Engineer: The target is a rhodanese-like domain-containing protein from Adhaeribacter. Where does our 68-residue minibinder sit on it?

Target: MKSLFVNLIFVAMLTVSGCAQSQNSSGGSRQDVNAMQAKELISEDKEMVILDVRTPEEFSEGHVTGATNLDFYAPDFEQQLERLGTTNTYLLYCASGNRSGKAASLMQNKGFKKIINSQAGYKELKQAAVHTK

Starting binder: PSLEEMYYRMYRMYYRMYRLRRALVRERAARRGGSPGAQAEREEEEERLDAEFDPPADSYRAFKRAQA

Folding the sequences together gives this model.
């Protein structure tokens, strides 16, 4: 063992700094929004990638216009994420906010820079007059 | 079969069952006409299904996260 004991002060700082490093100034990595905020973002930002993290069955029965379906619980979800650019802006939604919240956390841990999580599910987005098909 | 392959097969089975259960919940809610009460019940059922699918003991997905 190289003399890590000589660096006792550094070890303590490293462990605390490790927690601080995980946030990277916390700005702009994730934003949680309600239905009206999601509607405004969807209508104003056509470069934003909309991810529907529900099952394919849910998606086929109705989804936000322009959304891409990436089922969060699919065995290959993380492999599918690898095909996405980490610097794009992503808006995530599901049926109730549970799956999209989990997906947002996973994407933050994978270095995605701009994540918008809709706390409003598909029905609430549709009721807020987000375009659907 | 390798240990990873066995975990993958288990996870895939749970995933297929989860999709079926969600489809059944949606079908029942649609038959009830989509009233606010029926919507609330559907949402509660879906939350339970999500909790059941992502347990701390989900071996394949936990295994993959530990390796990432």

Analyst: On a target loop running from Asp71 to Pro75, and on helices bearing Glu57, Glu58, Glu61 and Arg99. All structures and binding effects here are computed, not measured.

Engineer: What do the binder mutations Arg26Lys and Arg61Thr do?

Analyst: Arg26, in helix 1, lies against target Glu57 and Glu58 and salt-bridges Glu61; Arg61, in helix 2, has no steady partner. Predicted affinity is lower, and no reliable pose emerges. Lysine's shorter reach may matter, but either mutation could be responsible.

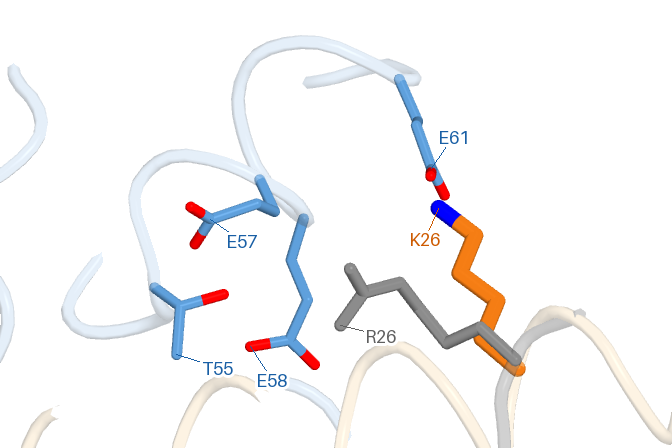
Arg26Lys overlaid on the earlier pose, with the old side chain gray, the new one orange, and target Thr55, Glu57, Glu58 and Glu61 blue. Dashes in these pictures mark polar contacts in a single prediction; the discussion ignores those that don't recur across predictions.

Engineer: And Phe53Tyr?

Analyst: Phe53, in helix 2, rests against target Tyr73. The variant is expected to be a weaker binder and cannot be placed confidently. Perhaps the added hydroxyl suits this packing site poorly.

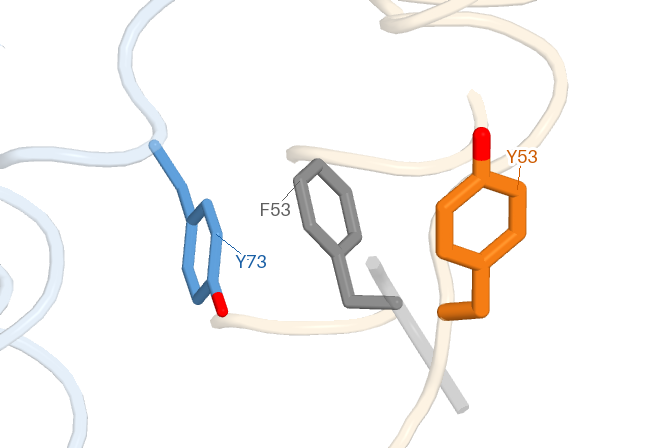
Phe53Tyr overlaid on the earlier pose, beside target Tyr73.

Engineer: What about Arg12Ser with Pro36Glu?

Analyst: Arg12, in helix 1, grazes target Pro75, while Pro36, in helix 2, makes no lasting contact. Predicted affinity is higher, so this becomes the baseline. Neither position changes its contacts, but binder Tyr11 now packs against target Tyr73, and binder Arg61 and Arg65 reach target Phe77 and Glu78, respectively. The effect may be indirect.

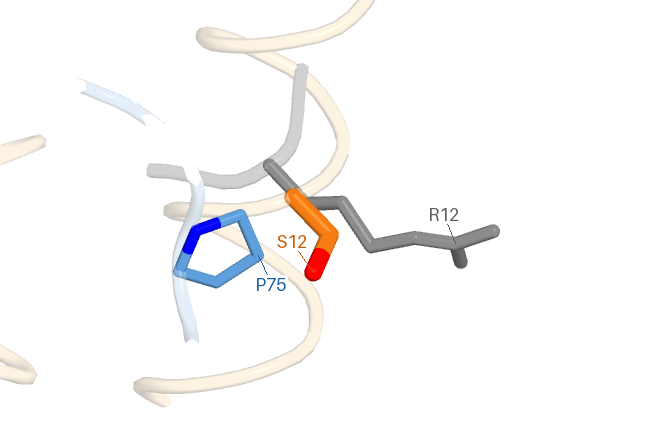
Arg12Ser beside target Pro75.

Engineer: How does Tyr11Val with Asp50Leu fare?

Analyst: Tyr11 hydrogen-bonds to target Tyr73's backbone and lies against Tyr73 and Pro75. Asp50, in helix 2, salt-bridges target Arg99 and bonds to Tyr73 through its own backbone. Predicted affinity is far lower, with no dependable pose. Both new side chains are nonpolar, so lost polar bonds are a plausible cause.

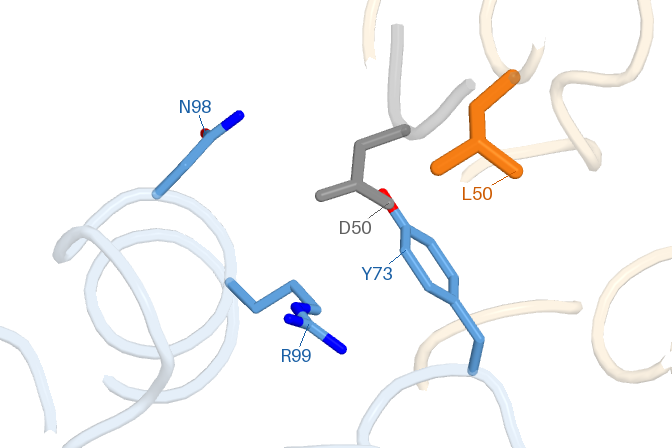
Asp50Leu overlaid on the earlier pose, with target Tyr73, Asn98 and Arg99.

Engineer: And Glu47Arg with Pro55Glu?

Analyst: Both sit in helix 2, where Glu47 brushes target Ser96 and Pro55 has no steady partner. This is expected to be a much stronger binder and becomes the baseline. Arg47 only grazes target Asn98, and Glu55 stays unengaged. Binder Ala57 gains target Tyr73, binder Tyr11 stops packing there, and binder Arg61 trades target Phe77 for Leu106. Removing proline may steady the helix, though neither mutation is tested alone.

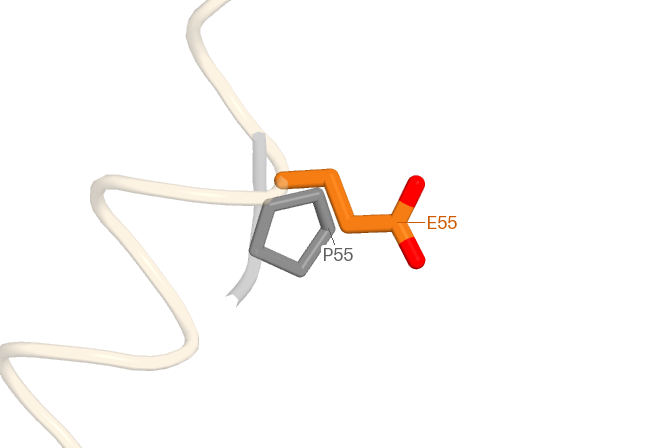
Pro55Glu, with no target residue close enough to draw.

Engineer: What about Arg19Lys with Arg26Gln?

Analyst: Arg19, in helix 1, touches target Thr55 and Pro56 and salt-bridges Glu57; Arg26 pairs with target Glu61. Predicted affinity is about the same, so the baseline stays. Lys19 retains Thr55 and Glu57, while Gln26 hydrogen-bonds to target Glu58, possibly offsetting the lost bridge.

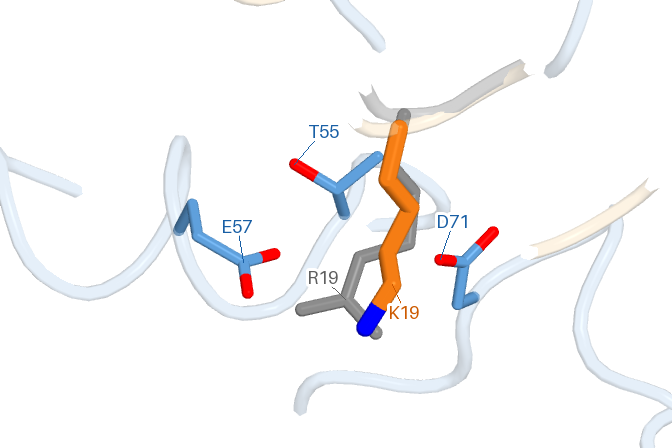
Arg19Lys with target Thr55, Glu57 and Asp71, the old binder overlaid on the new pose.

Engineer: What does Asp50Lys do?

Analyst: Asp50 still holds target Arg99 and Tyr73. Predicted affinity is far lower, and the pose is uncertain. Reversing the charge probably turns attraction to Arg99 into repulsion.

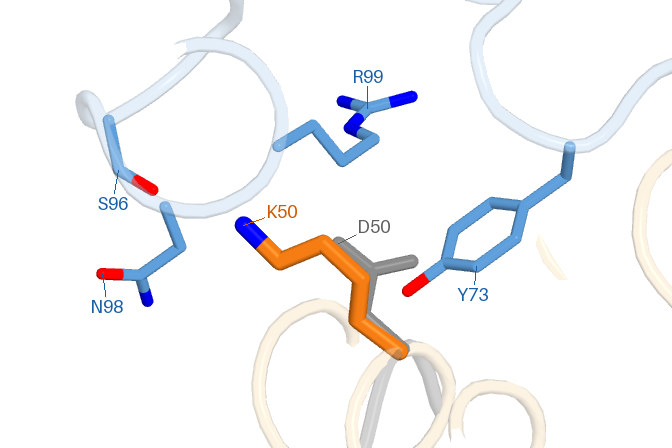
Asp50Lys overlaid on the earlier pose, with target Tyr73, Ser96, Asn98 and Arg99.

Engineer: And Phe53Trp with Arg61Ile?

Analyst: Phe53 leans on target Tyr73. Arg61 hydrogen-bonds to target Phe72's backbone, salt-bridges Glu78, and packs against both and Leu106. A much weaker binder is expected. Trp53 keeps Tyr73 and Ile61 keeps Phe72 and Leu106, but arginine's polar bonds vanish. That loss or tryptophan's bulk may outweigh a new bridge from binder Asp58 to target Lys102.

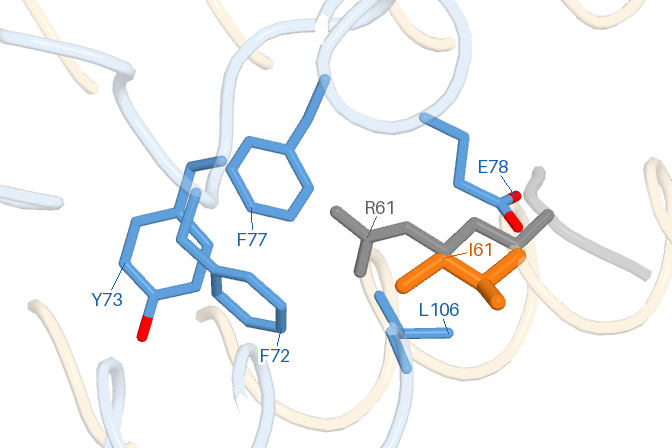
Arg61Ile among target Phe72, Tyr73, Phe77, Glu78 and Leu106.

Engineer: How about Tyr11Phe with Arg22His?

Analyst: Tyr11 bonds to target Tyr73's backbone and touches Pro75. Arg22, in helix 1, salt-bridges target Glu58 near the similarly charged Arg99. Predicted affinity comes out lower. Phe11 still meets Pro75 and His22 rests on Glu58, but the hydrogen bond and salt bridge are gone, and either loss could explain it.

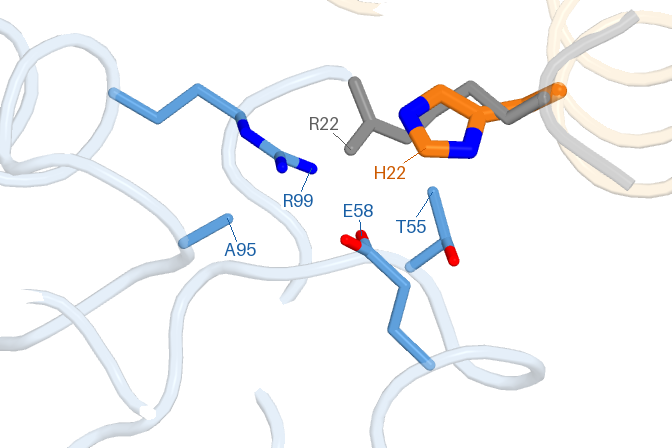
Arg22His with target Thr55, Glu58, Ala95 and Arg99.

Engineer: And Phe53Met?

Analyst: Phe53's partner remains target Tyr73. Predicted affinity is far higher, making this the baseline. Met53 packs there too, and binder Tyr11 regains its packing on that tyrosine, although binder Arg19 loses target Thr55 and binder Arg61 its bridge to target Glu78. Flexible methionine may fit against Tyr73 better than a rigid ring.

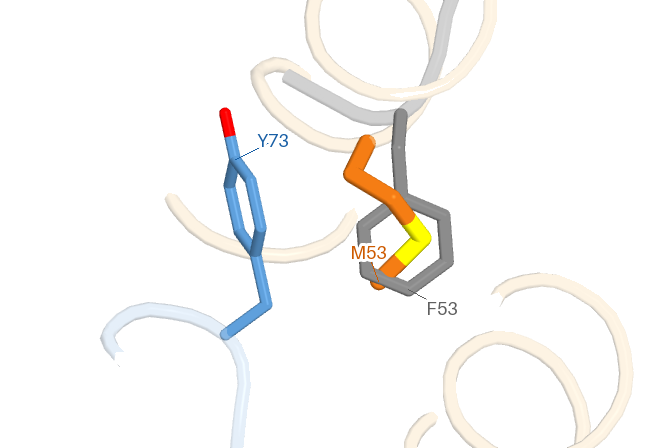
Phe53Met beside target Tyr73.

Engineer: What does Arg22Lys do?

Analyst: Arg22 pairs with target Glu58, close to Arg99. Predicted affinity is essentially unchanged, and the mutation is not kept. The pose shifts, but lysine has the same neighbors, suggesting that either positive side chain serves.

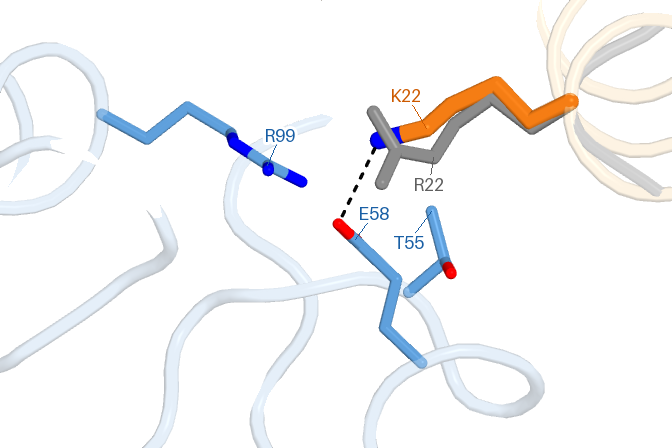
Arg22Lys with target Thr55, Glu58 and Arg99, the old binder overlaid on the new pose.

Engineer: What about Asp50Leu with Arg61Asn?

Analyst: Asp50 engages target Tyr73 and Arg99; Arg61 bonds to target Phe72's backbone and touches Glu78 and Leu106. This variant is expected to be a far weaker binder. In a shifted pose, Leu50 keeps the packing and backbone bond but lacks the salt bridge, while Asn61 scarcely reaches Phe72 and Glu78. Both losses may contribute.

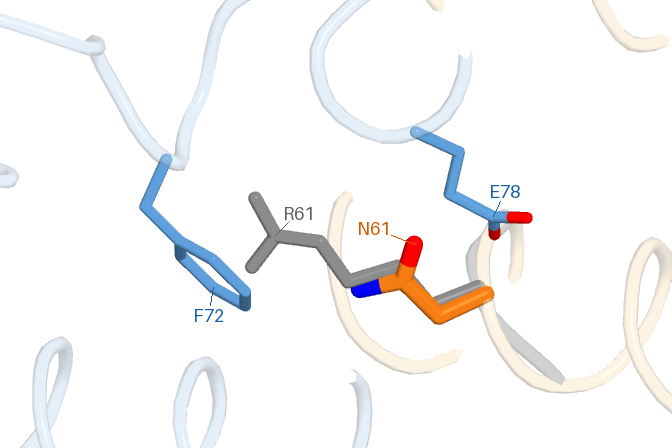
Arg61Asn with target Phe72 and Glu78, the old binder overlaid on the new pose.

Engineer: And Arg19Leu with Asp50Glu?

Analyst: Arg19 touches target Pro56 and bridges to Glu57, while Asp50 holds target Tyr73 and Arg99. Predicted affinity is similar, so the baseline stands. Glu50 preserves aspartate's contacts, probably because it keeps the charge. Leu19 settles against target Thr55, which suggests the Glu57 bridge is dispensable here.

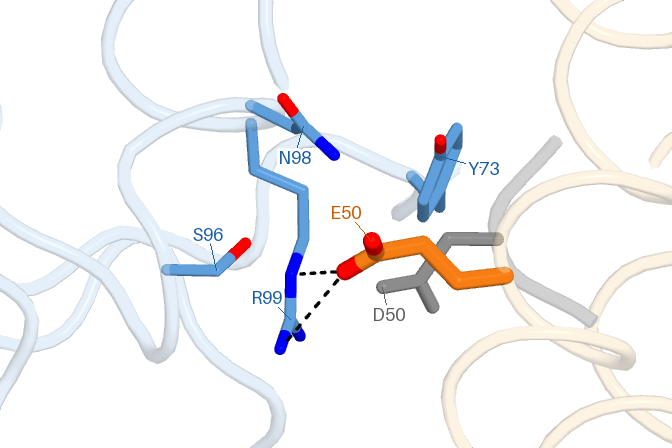
Asp50Glu with target Tyr73, Ser96, Asn98 and Arg99.

Engineer: How does Arg65Ala fare?

Analyst: Arg65, in helix 2, now only skims target Glu78. A comparable binder is expected, and the baseline stays. Ala65 has no steady contact, but there is apparently little to lose.

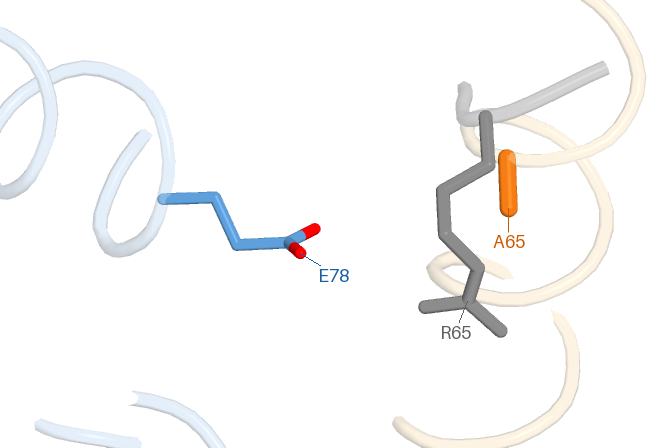
Arg65Ala near target Glu78.

Engineer: And Asp50Gly with Lys64Met?

Analyst: Asp50 packs against target Tyr73 and Arg99, bridging to the latter; Lys64, in helix 2, brushes target Pro75. Predicted affinity is lower. Gly50 retains only the backbone bond to Tyr73, and Met64 has no stable partner. The missing acidic side chain is a likely cause, though glycine can also loosen a helix and Met64 may contribute.

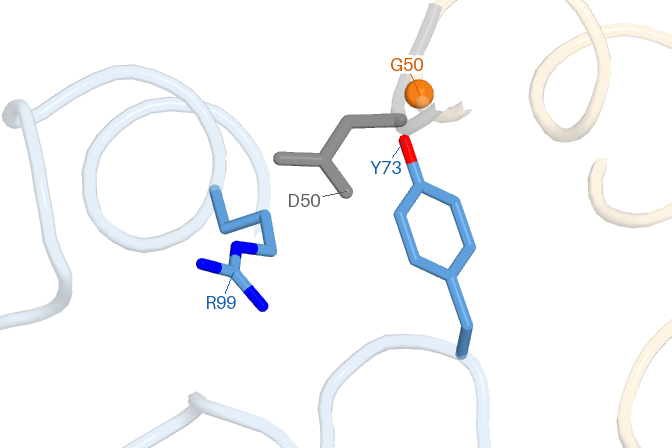
Asp50Gly with target Tyr73 and Arg99.

Engineer: What about Tyr11Val with Arg19Trp?

Analyst: Tyr11 engages target Tyr73 and Pro75, and Arg19 meets target Pro56 and Glu57. Predicted affinity is much lower, with no trustworthy pose. Both variants containing Val11 fare poorly, which points toward the lost tyrosine, although bulky Trp19 could also interfere.

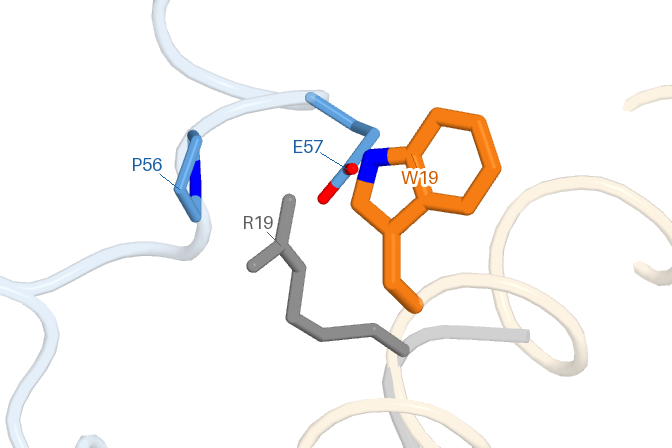
Arg19Trp overlaid on the earlier pose, with target Pro56 and Glu57.

Engineer: And Arg47Lys?

Analyst: Arg47 has no persistent target contact in this baseline. Predicted affinity holds about level, so arginine stays. Lysine also finds no partner, consistent with a peripheral position.

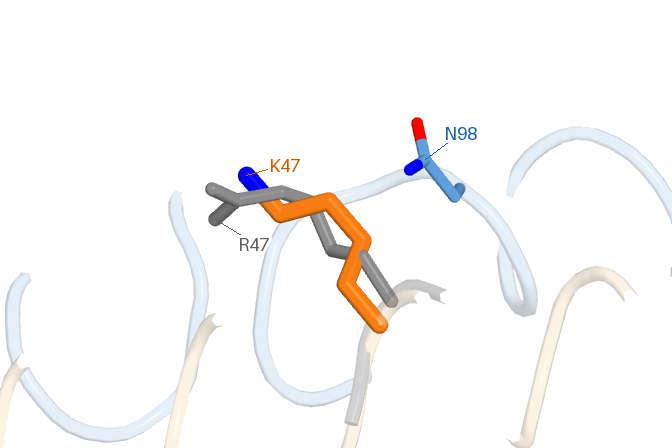
Arg47Lys near target Asn98.

Engineer: What do Ala57Met and Tyr60Trp do?

Analyst: In helix 2, Ala57 touches target Tyr73 and Tyr60 touches target Pro75. The variant is expected to bind about as strongly and is not adopted. Met57 adds target Phe72, and Trp60 hydrogen-bonds to Pro75's backbone. Losses may cancel these gains: binder Arg61 stops packing against Phe72, and binder Glu43 loses its bridge to target Lys123.

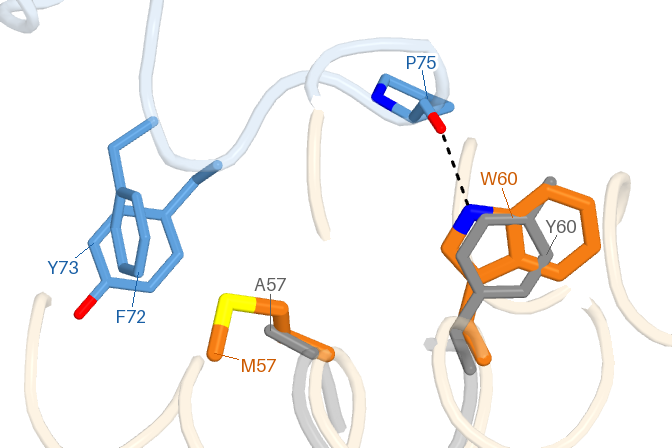
Ala57Met and Tyr60Trp with target Phe72, Tyr73 and Pro75.

Engineer: Which design is best overall?

Analyst: The one carrying Arg12Ser, Pro36Glu, Glu47Arg, Phe53Met and Pro55Glu. Its predicted affinity is far higher than the starting binder's, and its interface is modelled confidently.

Final binder: PSLEEMYYRMYSMYYRMYRLRRALVRERAARRGGSEGAQAEREEEERRLDAEMDEPADSYRAFKRAQA

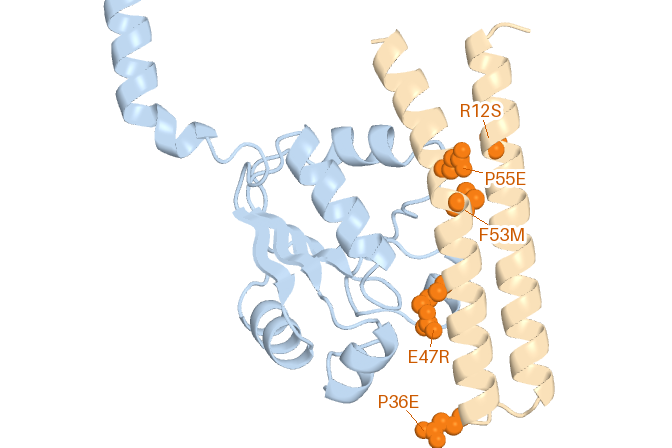
The final complex, with the target pale blue, the binder pale orange, and side chains that differ from the start as orange spheres.

Engineer: So what does this target want from a binder?

Analyst: The predictions favor surrounding target Tyr73 and Pro75. The binder's helix 1 does this with Tyr8, Tyr11, Tyr15 and Tyr18. Only Tyr11 is varied, always alongside another mutation, but its ring and hydroxyl both appear useful. On binder helix 2, they favor flexible methionine at 53, an acid at 50 facing target Arg99, and arginine at 61 reaching target Phe72's backbone. Removing proline from that helix may help too.

Binder positions 19, 22 and 26 face the target's glutamates and allow some variation, with either arginine or lysine serving at 22. The predictions argue against an aromatic ring at binder position 53, a positive or uncharged residue at 50, and shorter replacements for Tyr11 or Arg61.